Swapping residues in a nanobody against a bacterial DUF5615 protein

The target is a bacterial DUF5615 domain-containing protein.

Target sequence: MRFIADVNIPQLLITRLIDLDHNVLDIKKHNLEISDIEIIKIAKKESRVILTRDKDYIILVQFPRYQVPIIAIRLINQTDTQYITSKVLEFIKNNKESIILNSLTVIRENAATSYQYPL

Starting nanobody, numbered sequentially along the chain: EVQLVESGGGLVEAGGSLRLSCVASGLTSILGAMAWFRQVPGQEREFVSHIRVADGRTYYADSVKGRFTISRDNAKNAMYLQMNELKPDDTAVYYCAAARFDLDLEEDPDLVPFWGQGTQVTVSS

A model of the two together, with the target as the first chain:
Amino acid sequence: MRFIADVNIPQLLITRLIDLDHNVLDIKKHNLEISDIEIIKIAKKESRVILTRDKDYIILVQFPRYQVPIIAIRLINQTDTQYITSKVLEFIKNNKESIILNSLTVIRENAATSYQYPL
Amino acid sequence: EVQLVESGGGLVEAGGSLRLSCVASGLTSILGAMAWFRQVPGQEREFVSHIRVADGRTYYADSVKGRFTISRDNAKNAMYLQMNELKPDDTAVYYCAAARFDLDLEEDPDLVPFWGQGTQVTVSS
């Protein structure tokens, strides 16, 4: 799959996704002043799933003009990069690419929920 | 966008009943969930009740379960809260809320994008 990693995504997660033959655009290697709206525009243009820890994307995609596939990491422990990486990789491994590419996904300790967009 | 307008608040004696209404307008076809929250000045907003648009499944806070009933009229894009056996502790500003997805609105109220302006409910002893 093709991803765009928001500024707060752990480098370990990015490295592991690349090792699994995914394409990852790392925002940390670009201008840190880039807005959430600009990231959404890039994700649409390049057919990328947004990886983010920011709840603002969950709010934005509730407006149809900002609809993009998102994996939103809503874990309580925001500092344990191995834990965060394992939870995201487990979700990607155990779920269909077609579902991920058409959903808002919210990852929590006890569940990952994918809210599908209308076809 | 989506706009929400509440009505039906007022003053009622303890043990009485009140019915709140929320009318949605604008791009309402995207809505997957509607909810009621309430707030006492100086306190955080409290979840009251939630209805899933797709199948009408309902959820209630423990403090109102058995006394309040949420319902929805698809034809009017309206949601209702029937409040029975009202107590002074139910005094609050009641807010209509809506989301695109059937999020866990009790756990994640900060993810809710659409809010009404509120209607005052006052329950006298």
């Amino acid at each position: 799959m093709r991803f765009i990693a928001d500024v707060n995504i752990p480098q370990l997660l990015i490295t592991r996704l690349i090792d699994l033959d995914h394409n990852v655009l790392d925002i940390k290697k670009h201008n840190l002043e880039i807005s959430d709206i600009e990231i959404i525009k890039i994700a649409k243009k390049e057919s990328r799933v947004i990886l983010t820890r920011d709840k603002d994307y969950i709010i934005l995609v509730q407006f149809p003009r900002y609809q993009v596939p998102i994996i939103a990491i809503r874990l309580i422990n925001q500092t344990d990069t191995q834990y965060i990486t394992s939870k995201v990789l487990e979700f990607i491994k155990n779920n269909k690419e077609s579902i991920i590419l058409n959903s808002l996904t919210v990852i929590r300790e006890n569940a990952a929920t994918s809210y599908q967009y209308p076809l | 966008e989506v706009q929400l307008v509440e009505s039906g608040g007022g003053l009622v004696e303890a043990g009485g009943s009140l019915r709140l209404s929320c009318v949605a307008s604008g791009l309402t076809s995207i809505l997957g969930a509607m909810a009621w929250f309430r707030q006492v000045p100086g306190q955080e907003r409290e979840f009251v009740s939630h209805i899933r648009v797709a199948d009408g499944r309902t959820y209630y806070a423990d403090s109102v379960k058995g006394r309040f009933t949420i319902s929805r009229d698809n034809a009017k894009n309206a949601m209702y809260l029937q409040m029975n056996e009202l107590k002074p502790d139910d005094t609050a500003v009641y807010y209509c809320a809506a989301a695109r997805f059937d999020l866990d609105l009790e756990e994640d109220p900060d993810l809710v994008p659409f809010w009404g302006q509120g209607t005052q409910v006052t329950v006298s002893s």

All structures and effects here are computed, and none was measured in an experiment.

The first mutant is Arg100Val in the nanobody's CDR3. Arg100 hydrogen bonds to the target's Val61 backbone and Gln67, lies against Gln62 and Tyr117, and bonds to Gln62 through its own backbone. The predicted effect is negative. Valine keeps the Gln62 contacts and meets target Pro118, but loses Val61, Gln67 and Tyr117, probably because it is short and has no side-chain donor.

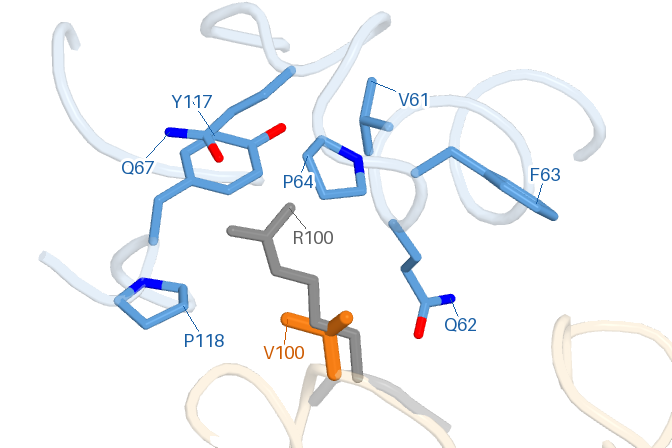
Arg100Val near target Val61, Gln62, Gln67 and Tyr117, with the old side chain gray, the new one orange and the target blue. Each close-up shows one of several predicted models, with close polar atoms joined by dashes; some don't hold up in repeat predictions, and the text doesn't count them.

Next door is Phe101Met. The nanobody's Phe101 sits against target Gln62, Leu104, Tyr115 and Tyr117. This mutant scores far below the reference, which is the starting design for now. Methionine reaches the same residues, so a flat, rigid ring presumably fills this tyrosine-lined site better than a flexible chain does.

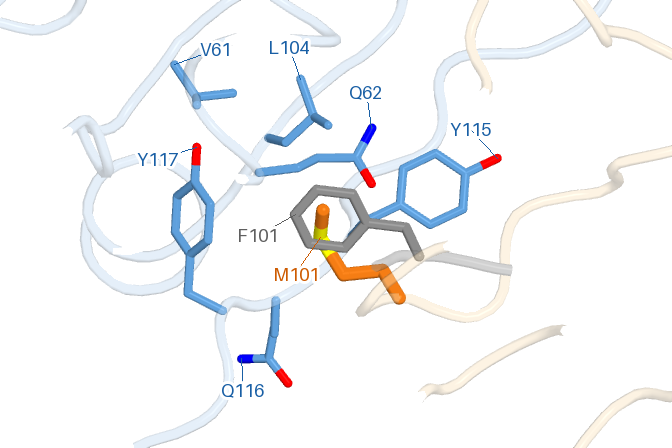
Phe101Met among target Gln62, Leu104, Tyr115 and Tyr117.

Asp102Leu changes a CDR3 residue that only grazes target Tyr115. The modelled interface deteriorates sharply. Leu102 gains a backbone hydrogen bond to Tyr115, but Arg100 leaves Tyr117, and the nanobody's Asp104 takes over from its Asp108 in pairing with target Arg108. Those shifts suggest that Asp102 helps set the loop's shape.

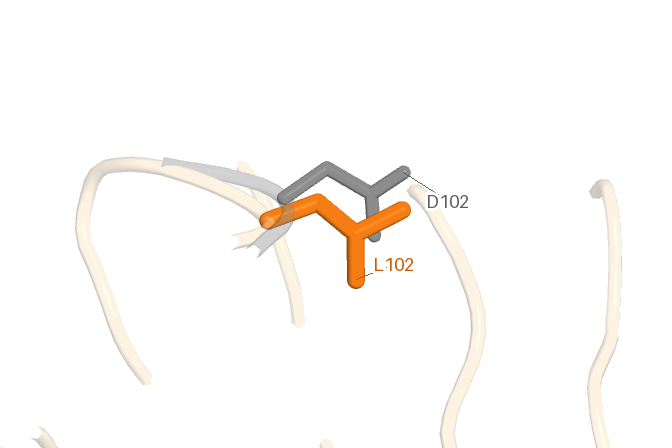
Asp102Leu, with no target residue close enough to draw.

Ala99Phe puts a ring at a CDR3 position where alanine just brushes target Gln62. The swap is predicted to destabilize the complex severely. No reliable binding pose emerges, so there are no contacts to interpret, though a lack of room for the ring is plausible.

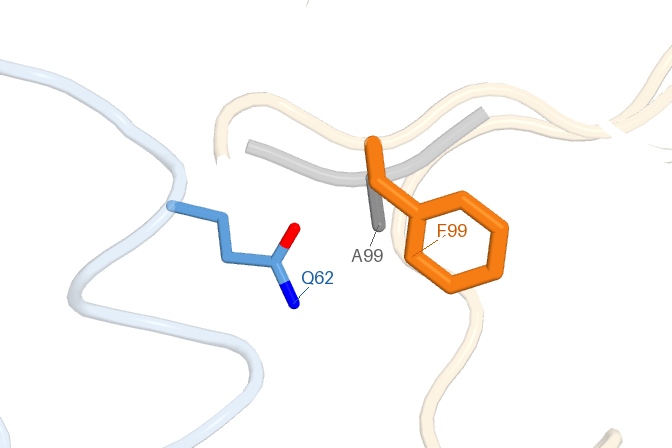
Ala99Phe beside target Gln62.

Arg100Lys keeps the positive charge on the side chain that reaches target Val61, Gln62, Gln67 and Tyr117. It scores below the reference. Lysine holds on to Gln62 and Gln67 and touches Pro118, but gives up the Val61 bond and Tyr117. Charge alone seems insufficient, and arginine's broad, flat guanidinium group may be what fits.

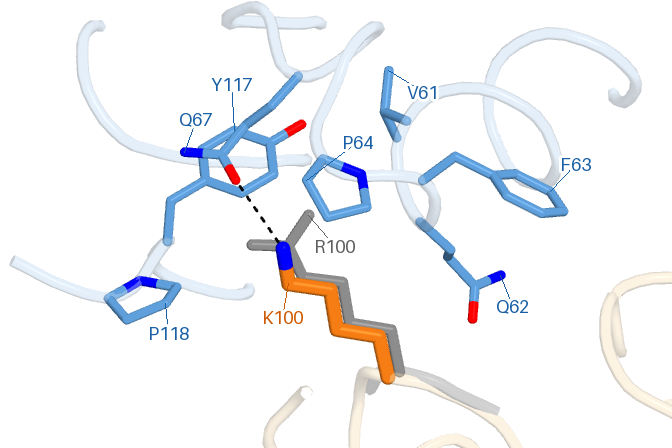
Arg100Lys near target Val61, Gln62, Gln67 and Tyr117.

Further along CDR3, Asp110Asn neutralizes a residue that rests on target Lys55 and forms a salt bridge with it. The modelled interface deteriorates. Asparagine only skims Lys55 and Ile59, and the bridge from nanobody Asp108 to target Arg108 also disappears. Since the shape hardly changes, the missing negative charge is the likely cause.

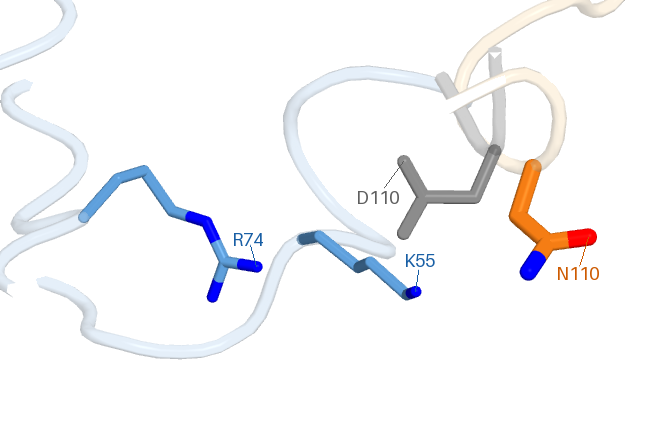
Asp110Asn near target Lys55 and Arg74.

In CDR1, Leu27Tyr replaces a leucine lying against target Pro64. The predicted effect is neutral, and the swap is not kept. Tyrosine touches the same proline and nothing new, so its ring and hydroxyl apparently add little.

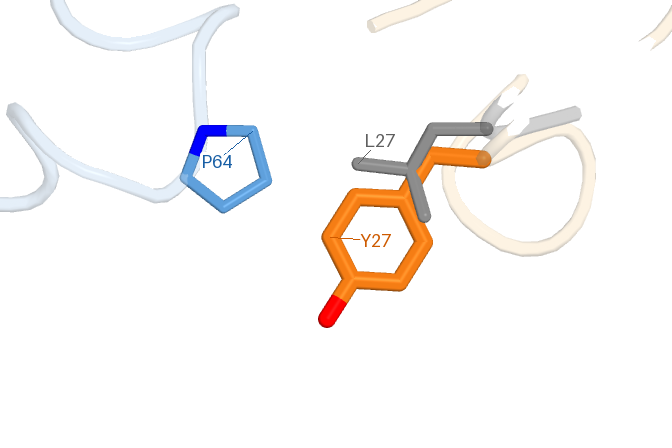
Leu27Tyr beside target Pro64.

Arg100Gly removes the whole side chain that meets target Val61, Gln62, Gln67 and Tyr117. This is predicted to destabilize the complex. Only the backbone bond to Gln62 survives at this position. Nanobody Phe101 picks up target Val61 and Asp108 pairs with target Arg74, but those gains evidently do not replace the arginine.

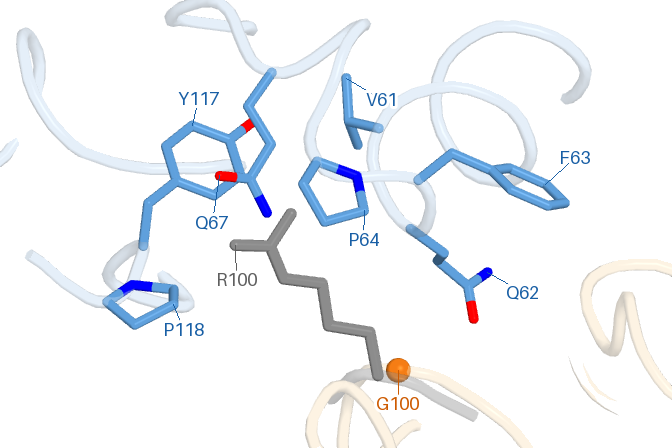
Arg100Gly near target Val61, Gln62, Gln67 and Tyr117.

Ala99Gln swaps the alanine at the fringe of target Gln62 for a longer, polar residue. The mutant scores below the reference. Glutamine gets no closer a hold on Gln62, while nanobody Arg100 loses Tyr117 and Asp108 loses target Arg108. The extra length may push the loop out of place.

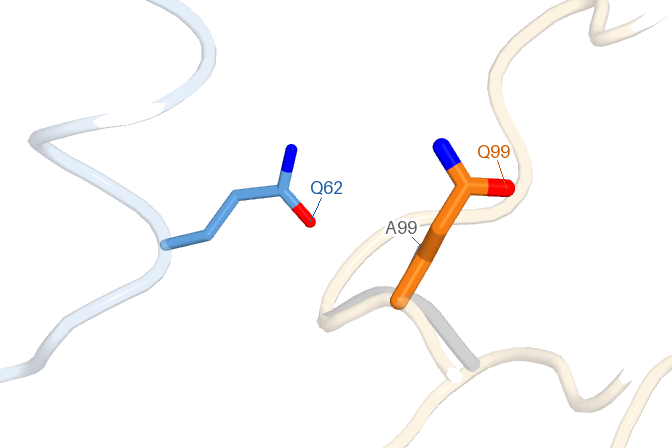
Ala99Gln beside target Gln62.

Ala99Thr gives the same position, with its faint contact to target Gln62, a short branched side chain. The modelled interface improves, and this mutant becomes the reference. Threonine still only brushes Gln62, but nanobody Phe101 now touches target Val61 and Asp108 gains a salt bridge to target Arg74. The benefit looks indirect: a compact residue may steady CDR3 where bigger ones crowd it. Those same contacts appeared with Arg100Gly, so they cannot be the whole explanation.

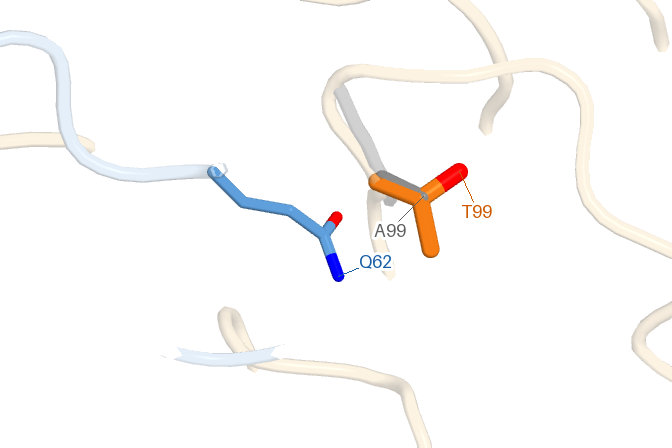
Ala99Thr beside target Gln62.

Arg100Val comes up again, now with Thr99 in place and the arginine still engaging target Val61, Gln62, Gln67 and Tyr117. Its predicted effect is negative here too. Valine is again left with Gln62 and Pro118, so Thr99 does not appear to make the arginine dispensable.

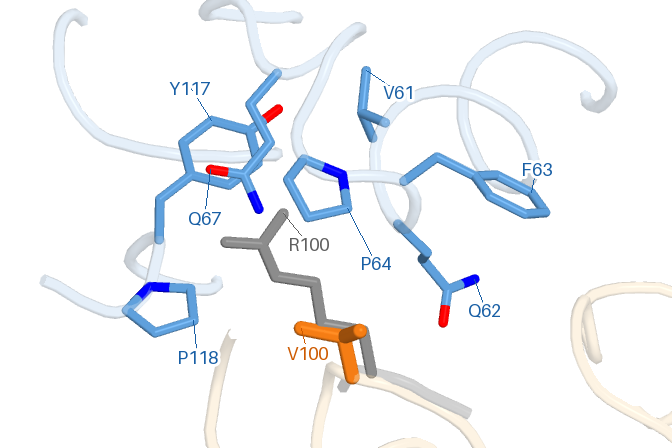
Arg100Val near target Val61, Gln62, Tyr117 and Pro118.

Back in CDR1, Ile30Ser changes another residue that leans on target Pro64. The swap is predicted to destabilize the complex. Serine makes no lasting contact with the target, probably being too small and polar to cover the proline ring.

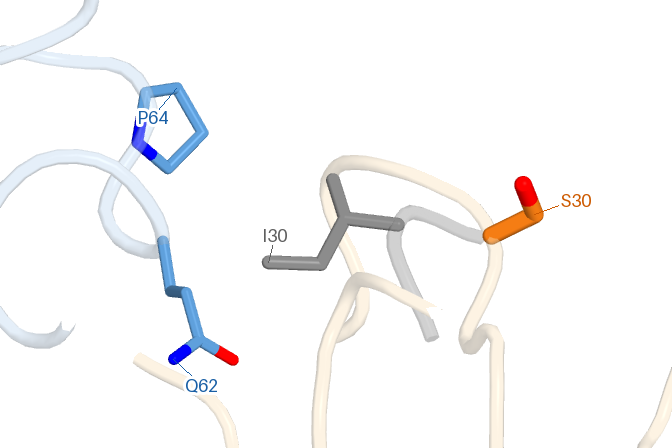
Ile30Ser near target Gln62 and Pro64.

Phe101Ile puts a branched aliphatic residue in place of the ring that now touches target Val61, Gln62, Leu104, Tyr115 and Tyr117. The predicted effect is strongly negative. Isoleucine loses Val61 and Tyr117, and nanobody Asp108 parts from target Arg74. Together with the methionine result, this suggests that the site needs aromatic shape as well as hydrophobicity.

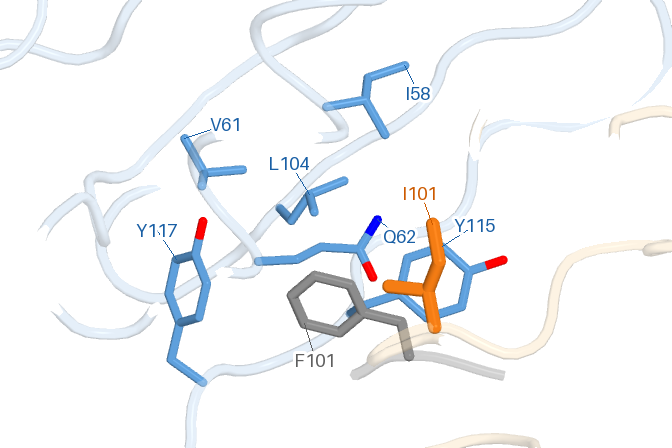
Phe101Ile among target Val61, Gln62, Leu104, Tyr115 and Tyr117.

With Arg100Thr, a small hydroxyl-bearing residue replaces the arginine spanning target Val61, Gln62, Gln67 and Tyr117. It scores below the reference. Threonine adds a hydrogen bond to the Gln62 backbone but reaches none of the others, and Phe101 slips off Val61. Every replacement so far loses the Val61 bond and the Tyr117 contact, which may be their shared weakness.

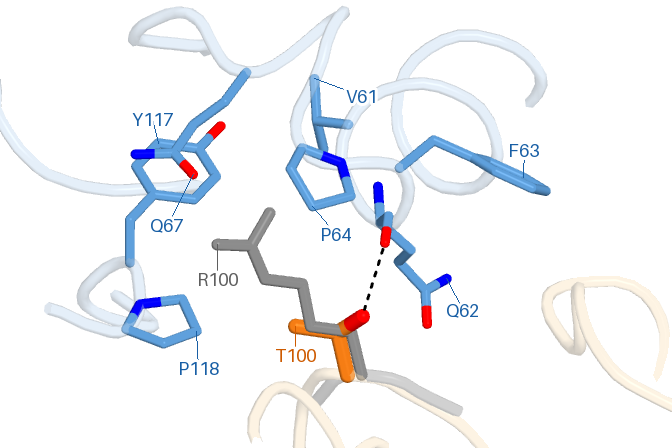
Arg100Thr near target Val61, Gln62, Gln67 and Tyr117.

Leu103Phe enlarges a CDR3 residue that rests only on target Tyr115. The swap is predicted to stabilize the complex and joins Thr99 in the new reference. Phenylalanine keeps Tyr115 and extends to target Ile58, Gln62 and Leu104, likely filling a largely nonpolar space that leucine left open. Around it, nanobody Asp110 now pairs with target Arg74, while Phe101 lets go of Val61 and Leu111 of Lys55.

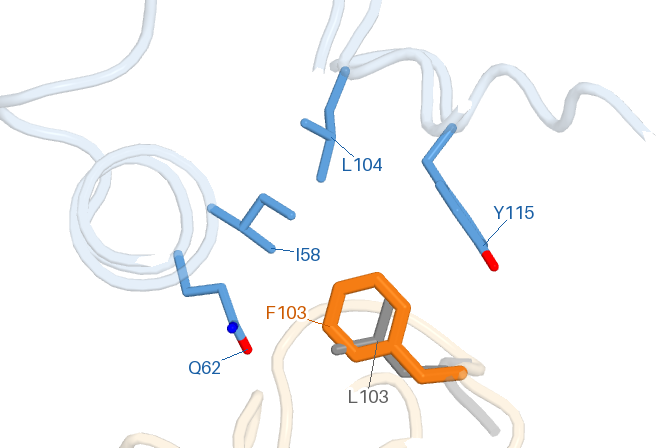
Leu103Phe among target Ile58, Gln62, Leu104 and Tyr115.

Ala54Gly trims a CDR2 residue that has no consistent contact with the target. It scores about level with the reference and is not carried forward. Glycine makes no contact either, as expected away from the interface, and the loss of the contact between nanobody Glu1 and target Phe63 has no evident cost.

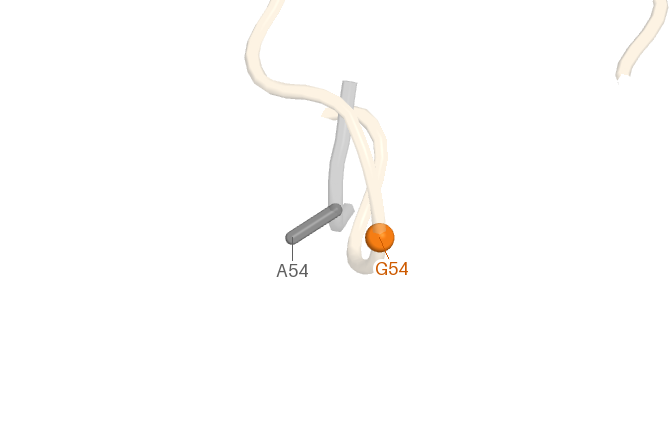
Ala54Gly, with no target residue near enough to show.

Ile30Arg brings a long, charged side chain to where the nanobody's isoleucine meets target Pro64. The modelled interface deteriorates. Arginine only glances off Pro64 and Gln67. As with serine, the likely cost is the loss of snug nonpolar contact with the proline.

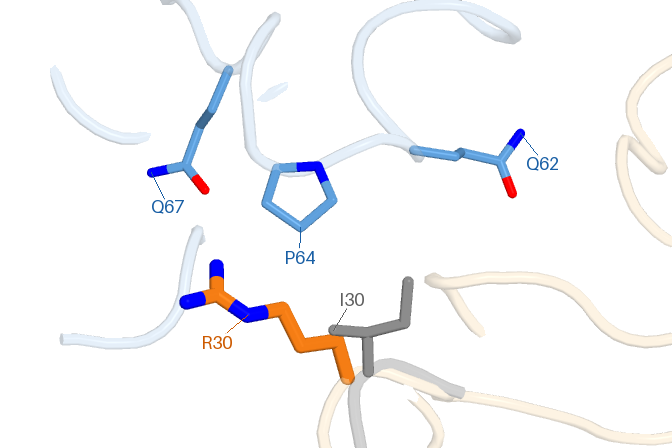
Ile30Arg near target Gln62, Pro64 and Gln67.

Asp110Ile makes a hydrophobic residue of the nanobody aspartate that lies against target Lys55 and now pairs with Arg74. The predicted effect is negative. Isoleucine keeps the Lys55 contact but cannot form the salt bridge. Like asparagine, it points to a need for negative charge beside these basic residues.

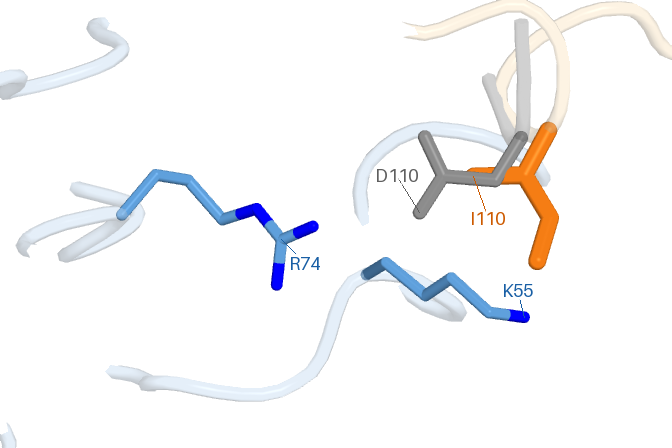
Asp110Ile near target Lys55 and Arg74.

The best design overall carries Ala99Thr and Leu103Phe. It scores above the starting nanobody, and its interface is predicted with confidence.

Final sequence: EVQLVESGGGLVEAGGSLRLSCVASGLTSILGAMAWFRQVPGQEREFVSHIRVADGRTYYADSVKGRFTISRDNAKNAMYLQMNELKPDDTAVYYCAATRFDFDLEEDPDLVPFWGQGTQVTVSS

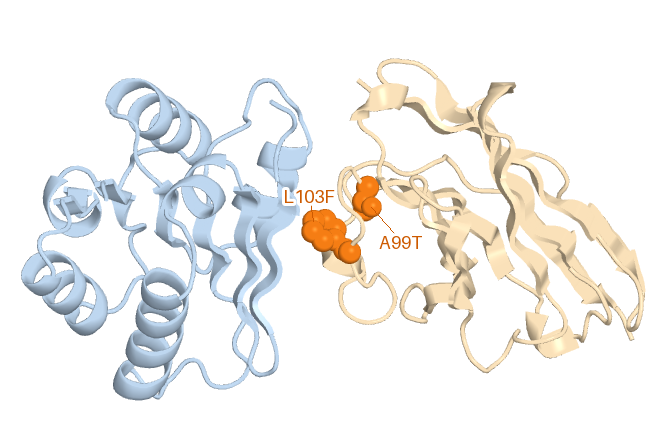
The final complex, with the target pale blue, the nanobody pale orange and the changed side chains at 99 and 103 as orange spheres.

The predictions favor a binder that gathers CDR3 around target Gln62. They favor phenylalanine at nanobody positions 101 and 103, covering the target surface formed by Ile58, Leu104, Tyr115 and Tyr117, and arginine at 100, which bonds to the Val61 backbone and Gln67 while resting on Tyr117. Position 99 does best with compact threonine.

The target's basic patch of Lys55, Arg74 and Arg108 is matched by nanobody Asp110 and Asp108, though only 110 was varied. Target Pro64 favors a nonpolar partner such as isoleucine at 30, while 27 accepts leucine or tyrosine. Nanobody Leu111 contacts target Ile58 and Gln62, and Pro113 and Phe114 cover Phe63, but these positions were not tested.

The largest predicted penalties come from replacing the ring at 101, putting phenylalanine at 99, or changing Asp102 to leucine, even though 99 and 102 hardly touch the target. The predictions also argue against glutamine at 99, replacing Arg100, a polar residue at 30 and removing the charge at 110.